# Substitutions in a minibinder against a DUF1905 domain

How can a small helical binder grip a surface that mixes exposed hydrophobic side chains with polar loops and positive charges? It has to cover the greasy parts closely without stranding the polar groups beside them. The target here is a DUF1905 domain-containing protein from Actinomycetes, and the binder has 65 residues. All structures and outcomes are computed, and none has been checked by experiment.

Target sequence: MLTQPDIPVEFDATLRIAPETGSWTVFDVPDSREIFGTGNPVKVTGAIDGHPMAITLMPTRNGAHVGPVKAELRKTIGKAAGDAVRIRLDGRAS

Starting binder: DSSFFNFEFTEEVEDAFDEFLDIVYELGATSEQFDDLFPEFVRAIKKGGIKASKAALESVKRKLQ

The predicted pose of the binder on its target:
Amino acid sequence: MLTQPDIPVEFDATLRIAPETGSWTVFDVPDSREIFGTGNPVKVTGAIDGHPMAITLMPTRNGAHVGPVKAELRKTIGKAAGDAVRIRLDGRAS
Amino acid sequence: DSSFFNFEFTEEVEDAFDEFLDIVYELGATSEQFDDLFPEFVRAIKKGGIKASKAALESVKRKLQ
């Protein structure tokens, strides 16, 4: 039995440098606490610009999450901080 | 700035941060615990570089076990 919504969540995001890490490139996940039912770290699967990914979403002080995008994946999709990406989150990995 | 090839945030540092995220998720950290542990981990890497990552990751594991 699925514990997540039947329909994947898709949204546009703009990649940004996360100031608290100094250099890590992230995307914001709107309404993530409502989507996942928690403010804690959440491991998810999905895609960025159609390229599969599995990542751990990081909590933020505002109760939302951010998703890190490693340099290898950024090179694959040809994107950097300031660029728009299409995010699909299929659900929690576990 | 960007002209320094992101020298301080190398592929090795990204891997260490990814391992940090895996650990805090797997060990069930709350958002409150994350708020304490993440800045500490970031400071350790900024101070000691990648050489400090192993000790910093072990410290995180101990605090969550």

Each variant is built on the running best and compared with it. Residues belong to the binder unless marked as the target's.

## Y25F+F34H+F38Y

Q: What happens when Y25F+F34H+F38Y exchanges three aromatic side chains?

A: A large predicted loss follows, with no reliable pose. In the starting design, Tyr25 hydrogen-bonds to target Ser94, Phe34 covers target Met58 and Pro59, and Phe38 meets target Thr21 and Met58. More polar rings may suit the methionine poorly, but the three effects cannot be separated.

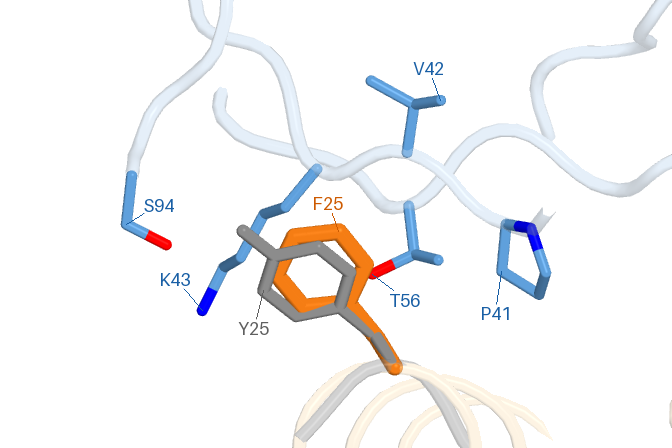
Y25F laid onto the earlier pose near target Val42, Lys43 and Ser94, with the old side chain gray, the new one orange and target residues blue. These views use one predicted model apiece and draw its polar contacts as dashes; some don't hold up in repeat predictions, and the text doesn't count them.

## A29V+S31A

Q: How do the small changes of A29V+S31A fare?

A: They give a predicted loss. Loop position 29 still only grazes target Asn40 and Pro41. Ala31, like serine, bonds through its backbone to target Asn40 and rests on target Pro59. Leu21 loses contact with target Trp24, but the cause of the loss is unclear.

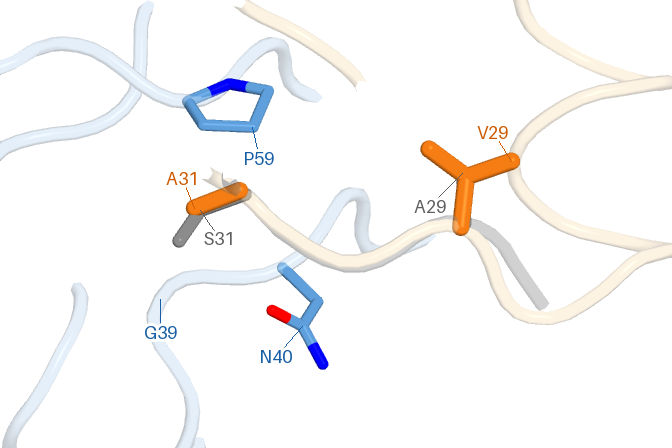
S31A and A29V beside target Gly39, Asn40 and Pro59.

## A29L+F34W

Q: What does the added bulk of A29L+F34W do?

A: The predicted loss is large, and the binder cannot be placed with confidence. Leucine may crowd the loop near target Asn40, or tryptophan may be too big for Phe34's place on target Met58 and Pro59.

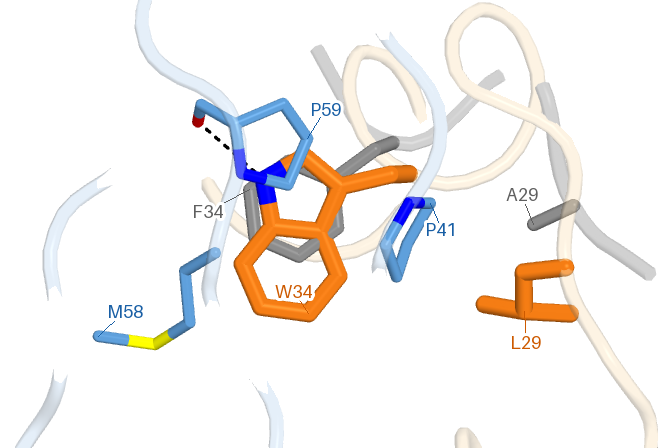
F34W and A29L near target Pro41, Met58 and Pro59.

## F9V+E14L

Q: What comes of two aliphatic replacements, F9V+E14L?

A: The result is a large predicted loss and an uncertain pose. Valine has less reach than Phe9, which lies against target Ser23 and Trp24. Leucine cannot reproduce Glu14's hydrogen bond to the backbone of target Ala71 or its salt bridge with target Arg74.

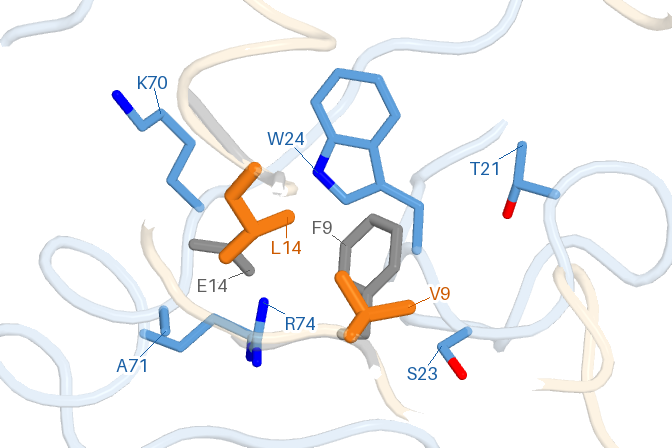
E14L and F9V laid onto the earlier pose near target Ser23, Trp24, Ala71 and Arg74.

## E14G+A29R

Q: How does the binder respond to E14G+A29R?

A: It suffers a large predicted loss, with no dependable pose. Glycine removes Glu14's carboxylate and may loosen the first helix, while arginine puts a long, charged side chain near target Asn40 and Pro41. Either could be responsible.

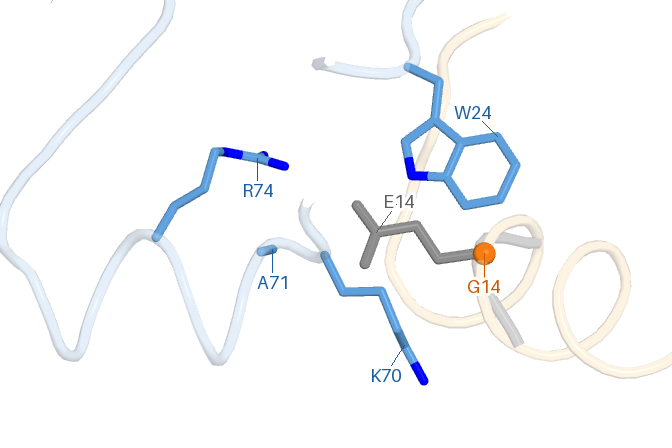
E14G laid onto the earlier pose near target Trp24, Lys70, Ala71 and Arg74.

## F9Y+Y25M

Q: What is the effect of F9Y+Y25M?

A: A large loss is predicted, and the placement is unreliable. Tyr9 adds a hydroxyl to the ring that meets target Trp24. Met25 gives up the ring lying on target Val42 and Lys43, along with the hydroxyl that bonds to target Ser94. Neither change is isolated.

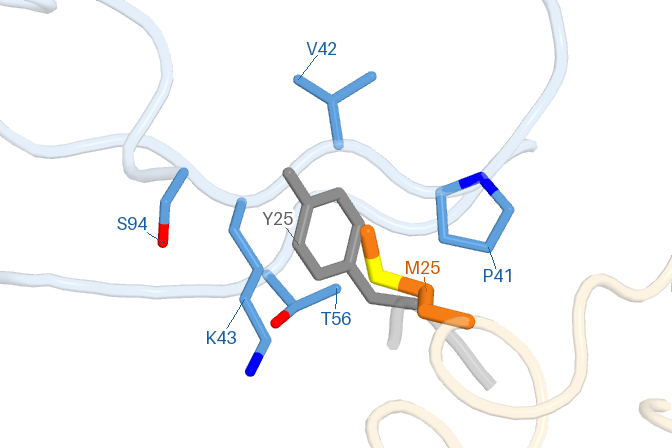
Y25M near target Val42, Lys43 and Ser94.

## D35F+V42S

Q: What does D35F+V42S do on the second helix?

A: It brings a predicted gain and becomes the running best. Asp35 has no lasting contact, whereas Phe35 lies across target Pro59, Thr60 and Arg61. Ser42 gives up valine's faint touch on target Glu20 and Thr21. The new ring is the likelier cause, since proline and the stem of arginine offer nonpolar surface.

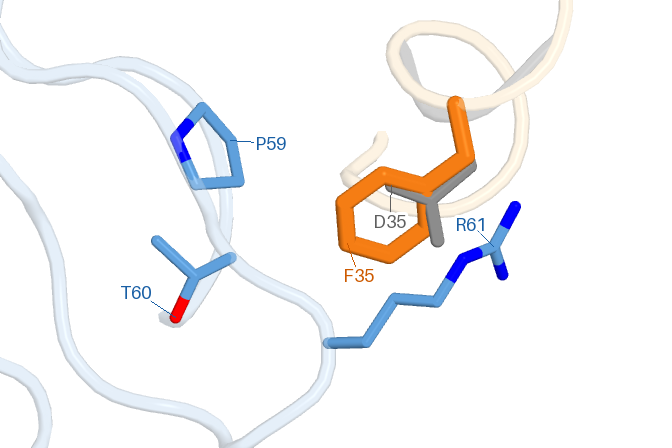
D35F beside target Pro59, Thr60 and Arg61.

## S2F+F9M+Y25V

Q: How does S2F+F9M+Y25V compare?

A: This is a predicted gain, and all three substitutions are carried forward. Phe2, like serine, makes no stable contact here, and Met9 takes over packing on target Trp24. Val25 keeps target Pro41 and Val42 but releases target Lys43. Asp18 now packs on target Lys70, while the contacts of Glu14 with target Arg74 and Leu21 with target Trp24 disappear. These changes do not readily explain the gain.

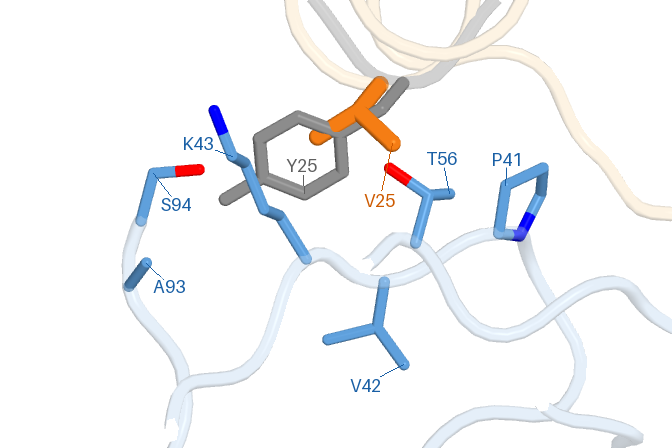
Y25V beside target Pro41, Val42 and Lys43.

## F7I+S42I

Q: What follows from placing two isoleucines with F7I+S42I?

A: A predicted gain makes this variant the running best. Neither old residue holds the target steadily. Ile7 packs on target Gly22 and forms a backbone-to-backbone hydrogen bond with it, while Ile42 covers target Thr21 and Gly22. Glycine's lack of a side chain probably lets both approach closely. Glu14 also gains a hydrogen bond to target Trp24, and Leu21 regains contact with that ring, although Asp22 loses a salt bridge with target Lys43.

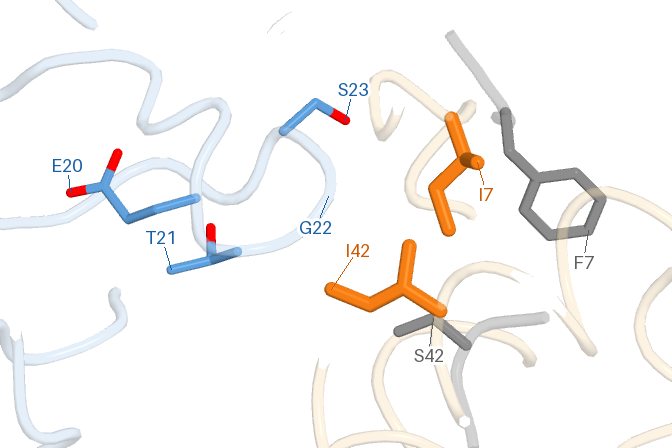
S42I and F7I around target Thr21, Gly22 and Ser23.

## N6K+D18S

Q: How do the polar exchanges of N6K+D18S turn out?

A: The prediction is essentially unchanged, so the running best stays. Lys6 merely brushes target Ser23, to which Asn6 hydrogen-bonds. Ser18 trades aspartate's packing and salt bridge with target Lys70 for a hydrogen bond, which may be an adequate replacement.

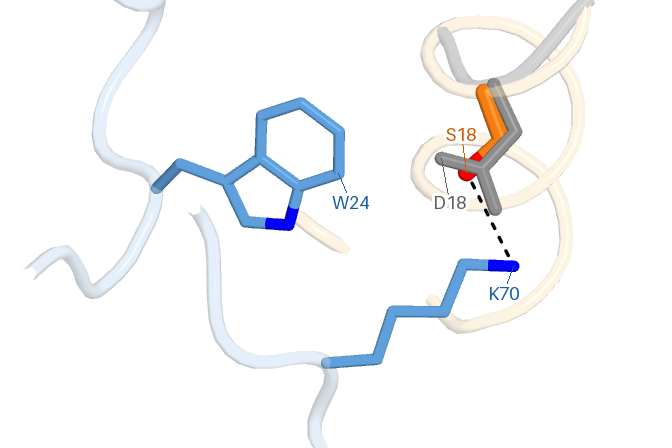
D18S near target Trp24 and Lys70.

## F17W+F34Y

Q: What happens when F17W+F34Y enlarges two rings?

A: There is a predicted loss. Trp17 keeps target Trp24 and adds target Thr21 and Gly22, while Tyr34 retains target Pro41, Met58 and Pro59. However, Glu14's hydrogen bond and Leu21's packing with target Trp24 vanish, and Phe38 leaves target Met58. The extra bulk may displace neighboring side chains.

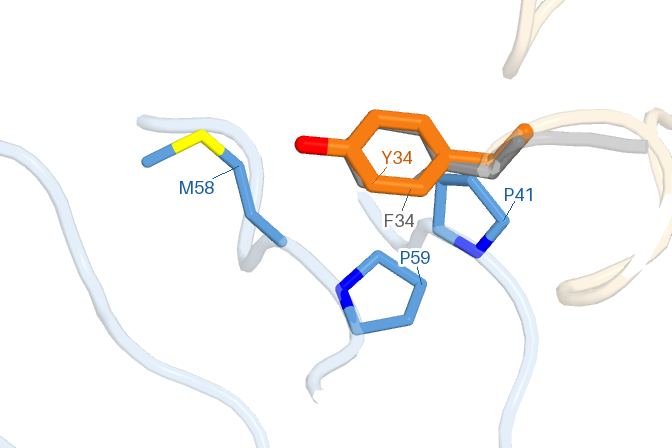
F34Y beside target Pro41, Met58 and Pro59.

## N6K+F17I

Q: Where does N6K+F17I leave the design?

A: It comes out about level in the prediction and is not kept. Ile17 packs on target Trp24 as phenylalanine does, suggesting that a ring is optional here. Lys6 loses target Ser23 and Ile42 leaves target Thr21 and Gly22, while Asp22 regains its salt bridge with target Lys43.

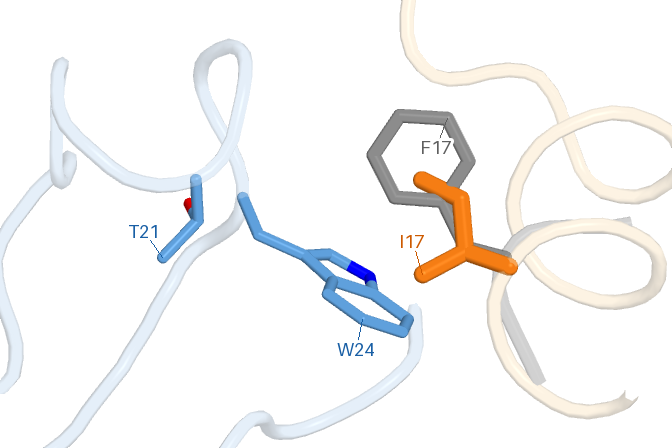
F17I near target Thr21 and Trp24.

## M9S+E14L+F34M

Q: What is the outcome of M9S+E14L+F34M?

A: The variant shows a large predicted loss and a shifted pose. Ser9 loses methionine's packing on target Ser23 and Trp24. Leu14 keeps none of glutamate's contacts with target Trp24, Lys70 and Ala71. Met34 preserves phenylalanine's partners, so the damage probably arises around target Trp24 and Lys70.

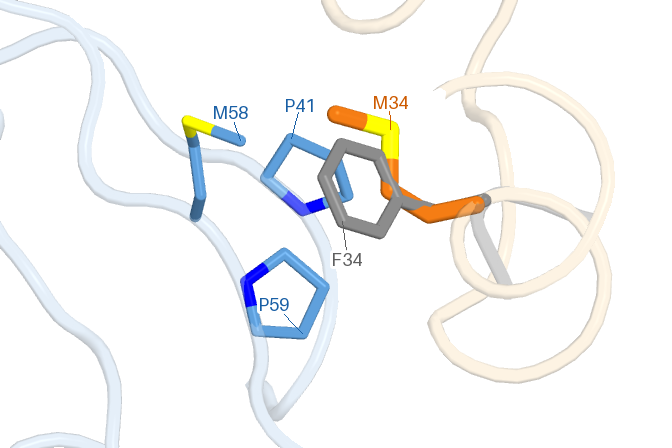
F34M beside target Pro41, Met58 and Pro59.

## L21R+V25N

Q: How does L21R+V25N affect the first helix?

A: It produces a large predicted loss. Arg21 keeps target Thr56 and Met58 but loses target Trp24, and brings charge into a largely nonpolar patch. Asn25 leaves target Pro41 and Val42 to touch target Lys43 and bond to target Ser94. That bond apparently cannot make up for the lost hydrophobic fit.

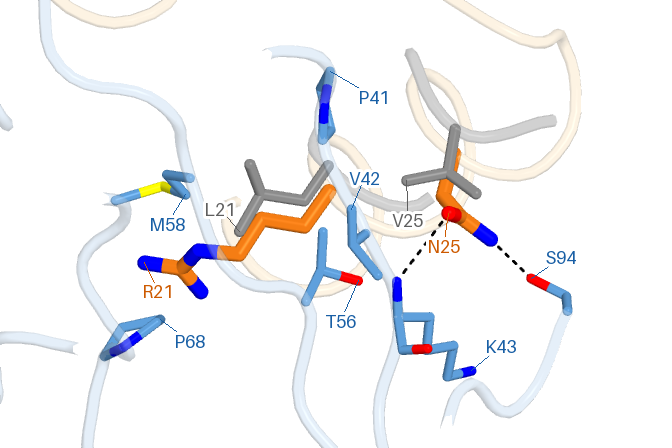
L21R and V25N near target Pro41, Val42, Lys43, Thr56, Met58 and Ser94.

## F2Y+S31F

Q: What results from F2Y+S31F?

A: The predicted loss is large. Phe2 rests on target Pro19 in the running best, and Tyr2 loses that contact. Phe31 keeps serine's contacts with target Asn40 and Pro59 and adds target Gly39, while Ile42 leaves target Gly22. The ring at 31 may be too bulky, but the contacts do not settle the cause.

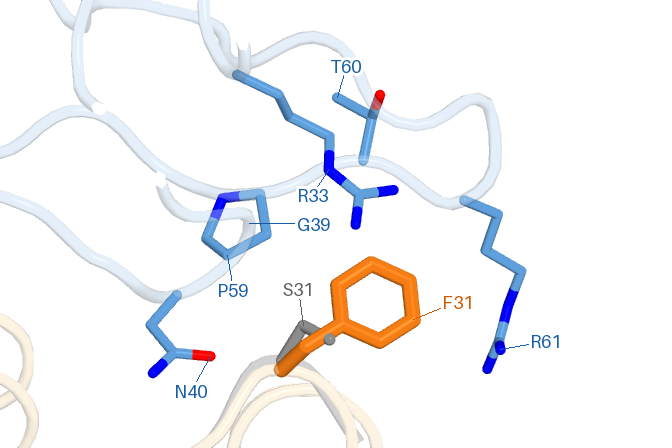
S31F near target Gly39, Asn40 and Pro59.

## F4H+N6K+F34Y

Q: What difference does F4H+N6K+F34Y make?

A: Little predicted change results, and the running best stands. Position 4 stays clear of the target, Lys6 loses the bond to target Ser23, and Tyr34 keeps target Pro41 and Pro59 but not Met58. Tyrosine thus seems tolerable, pointing to Trp17 in the F17W+F34Y loss. Glu14's bond and Leu21's packing with target Trp24 vanish here too, so those changes alone cannot explain a loss.

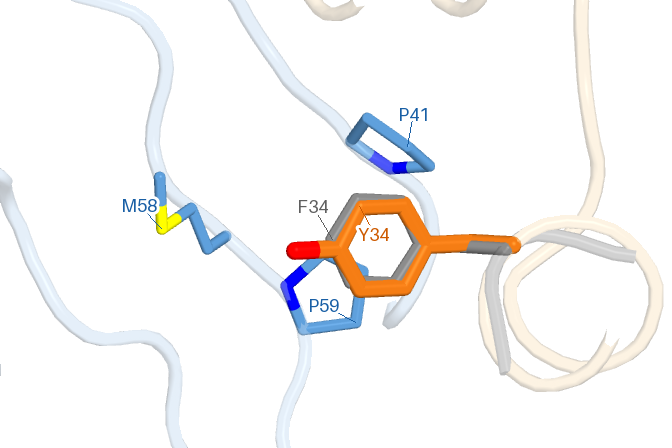
F34Y near target Pro41, Met58 and Pro59.

## L21I+E32K

Q: How does L21I+E32K perform?

A: A large predicted loss results. Position 32 has no lasting target contact with either charge. Ile21 keeps target Thr56 and Met58, but both it and Glu14 lose target Trp24, and Asp15 loses its salt bridge with target Lys70. Branching near the backbone may unsettle the helix's fit, though the added positive charge could also matter.

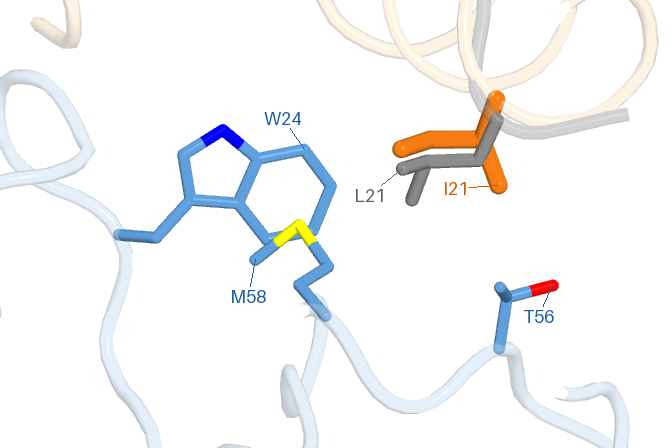
L21I near target Trp24, Thr56 and Met58.

## I7M+F34I

Q: What does I7M+F34I do to the interface?

A: It leads to a large predicted loss. Met7 only skims target Gly22 and lacks isoleucine's backbone hydrogen bond. Ile34 keeps target Pro41 and Pro59 but loses Met58. Tyr34 loses that contact without evident cost in F4H+N6K+F34Y, so position 7 or the missing ring at 34 is a likelier explanation.

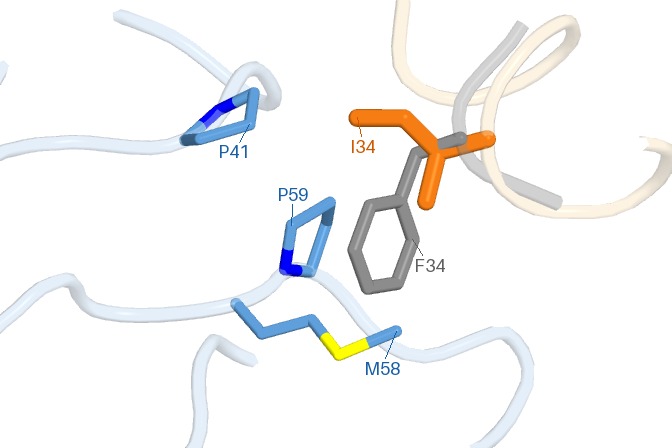
F34I near target Pro41, Met58 and Pro59.

## E14V+A29N

Q: What comes of E14V+A29N?

A: The outcome is a large predicted loss with no trustworthy pose. Valine cannot supply Glu14's hydrogen bonds to target Trp24 and Ala71, and Asn29 enlarges the loop residue beside target Asn40 and Pro41. Every replacement of Glu14 accompanies a large loss, though none is made alone.

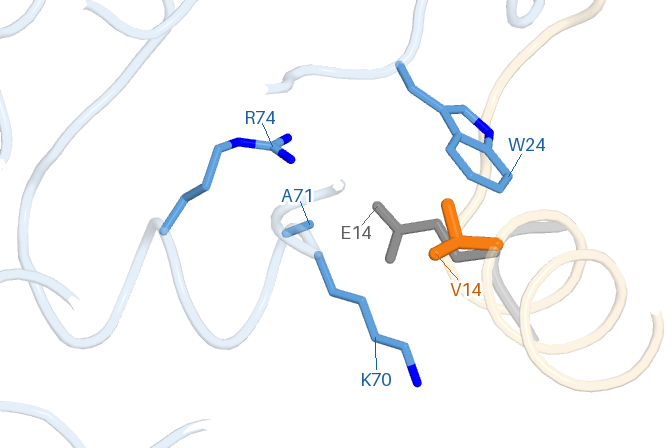
E14V near target Trp24, Lys70, Ala71 and Arg74.

## The resulting design

The best design overall carries S2F+F7I+F9M+Y25V+D35F+V42I. It shows a large predicted gain over the start, and its modelled interface is confident.

Final binder: DFSFFNIEMTEEVEDAFDEFLDIVVELGATSEQFFDLFPEFIRAIKKGGIKASKAALESVKRKLQ

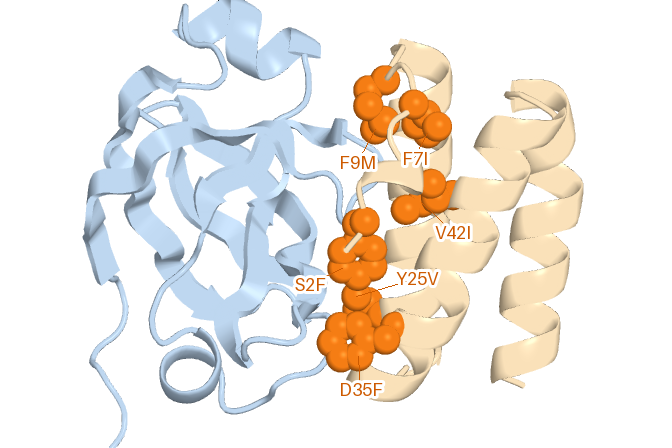
The whole final complex, with the target pale blue, the binder pale orange and side chains that differ from the start as orange spheres.

## What this target wants

The predictions favor hydrophobic cover around target Trp24 and Met58, supplied by Met9, Phe17, Leu21, Phe34 and Phe38. Isoleucine seems acceptable at 17 and tyrosine at 34. Val24 and Val25 cover target Pro41, Phe35 extends across target Pro59 to Arg61, and isoleucines at 7 and 42 enclose target Gly22.

Among polar residues, the predictions favor keeping Glu14, which bonds to target Trp24 and the backbone of target Ala71. Asp15 and Asp18 pair with target Lys70, although positions 18 and 6 appear forgiving.

The changes to avoid, on these predictions, are removing the carboxylate at 14, putting charge or beta-branching at 21, and adding bulk at 17, 29 or 31. Each is inferred from variants with several substitutions, so none is established on its own.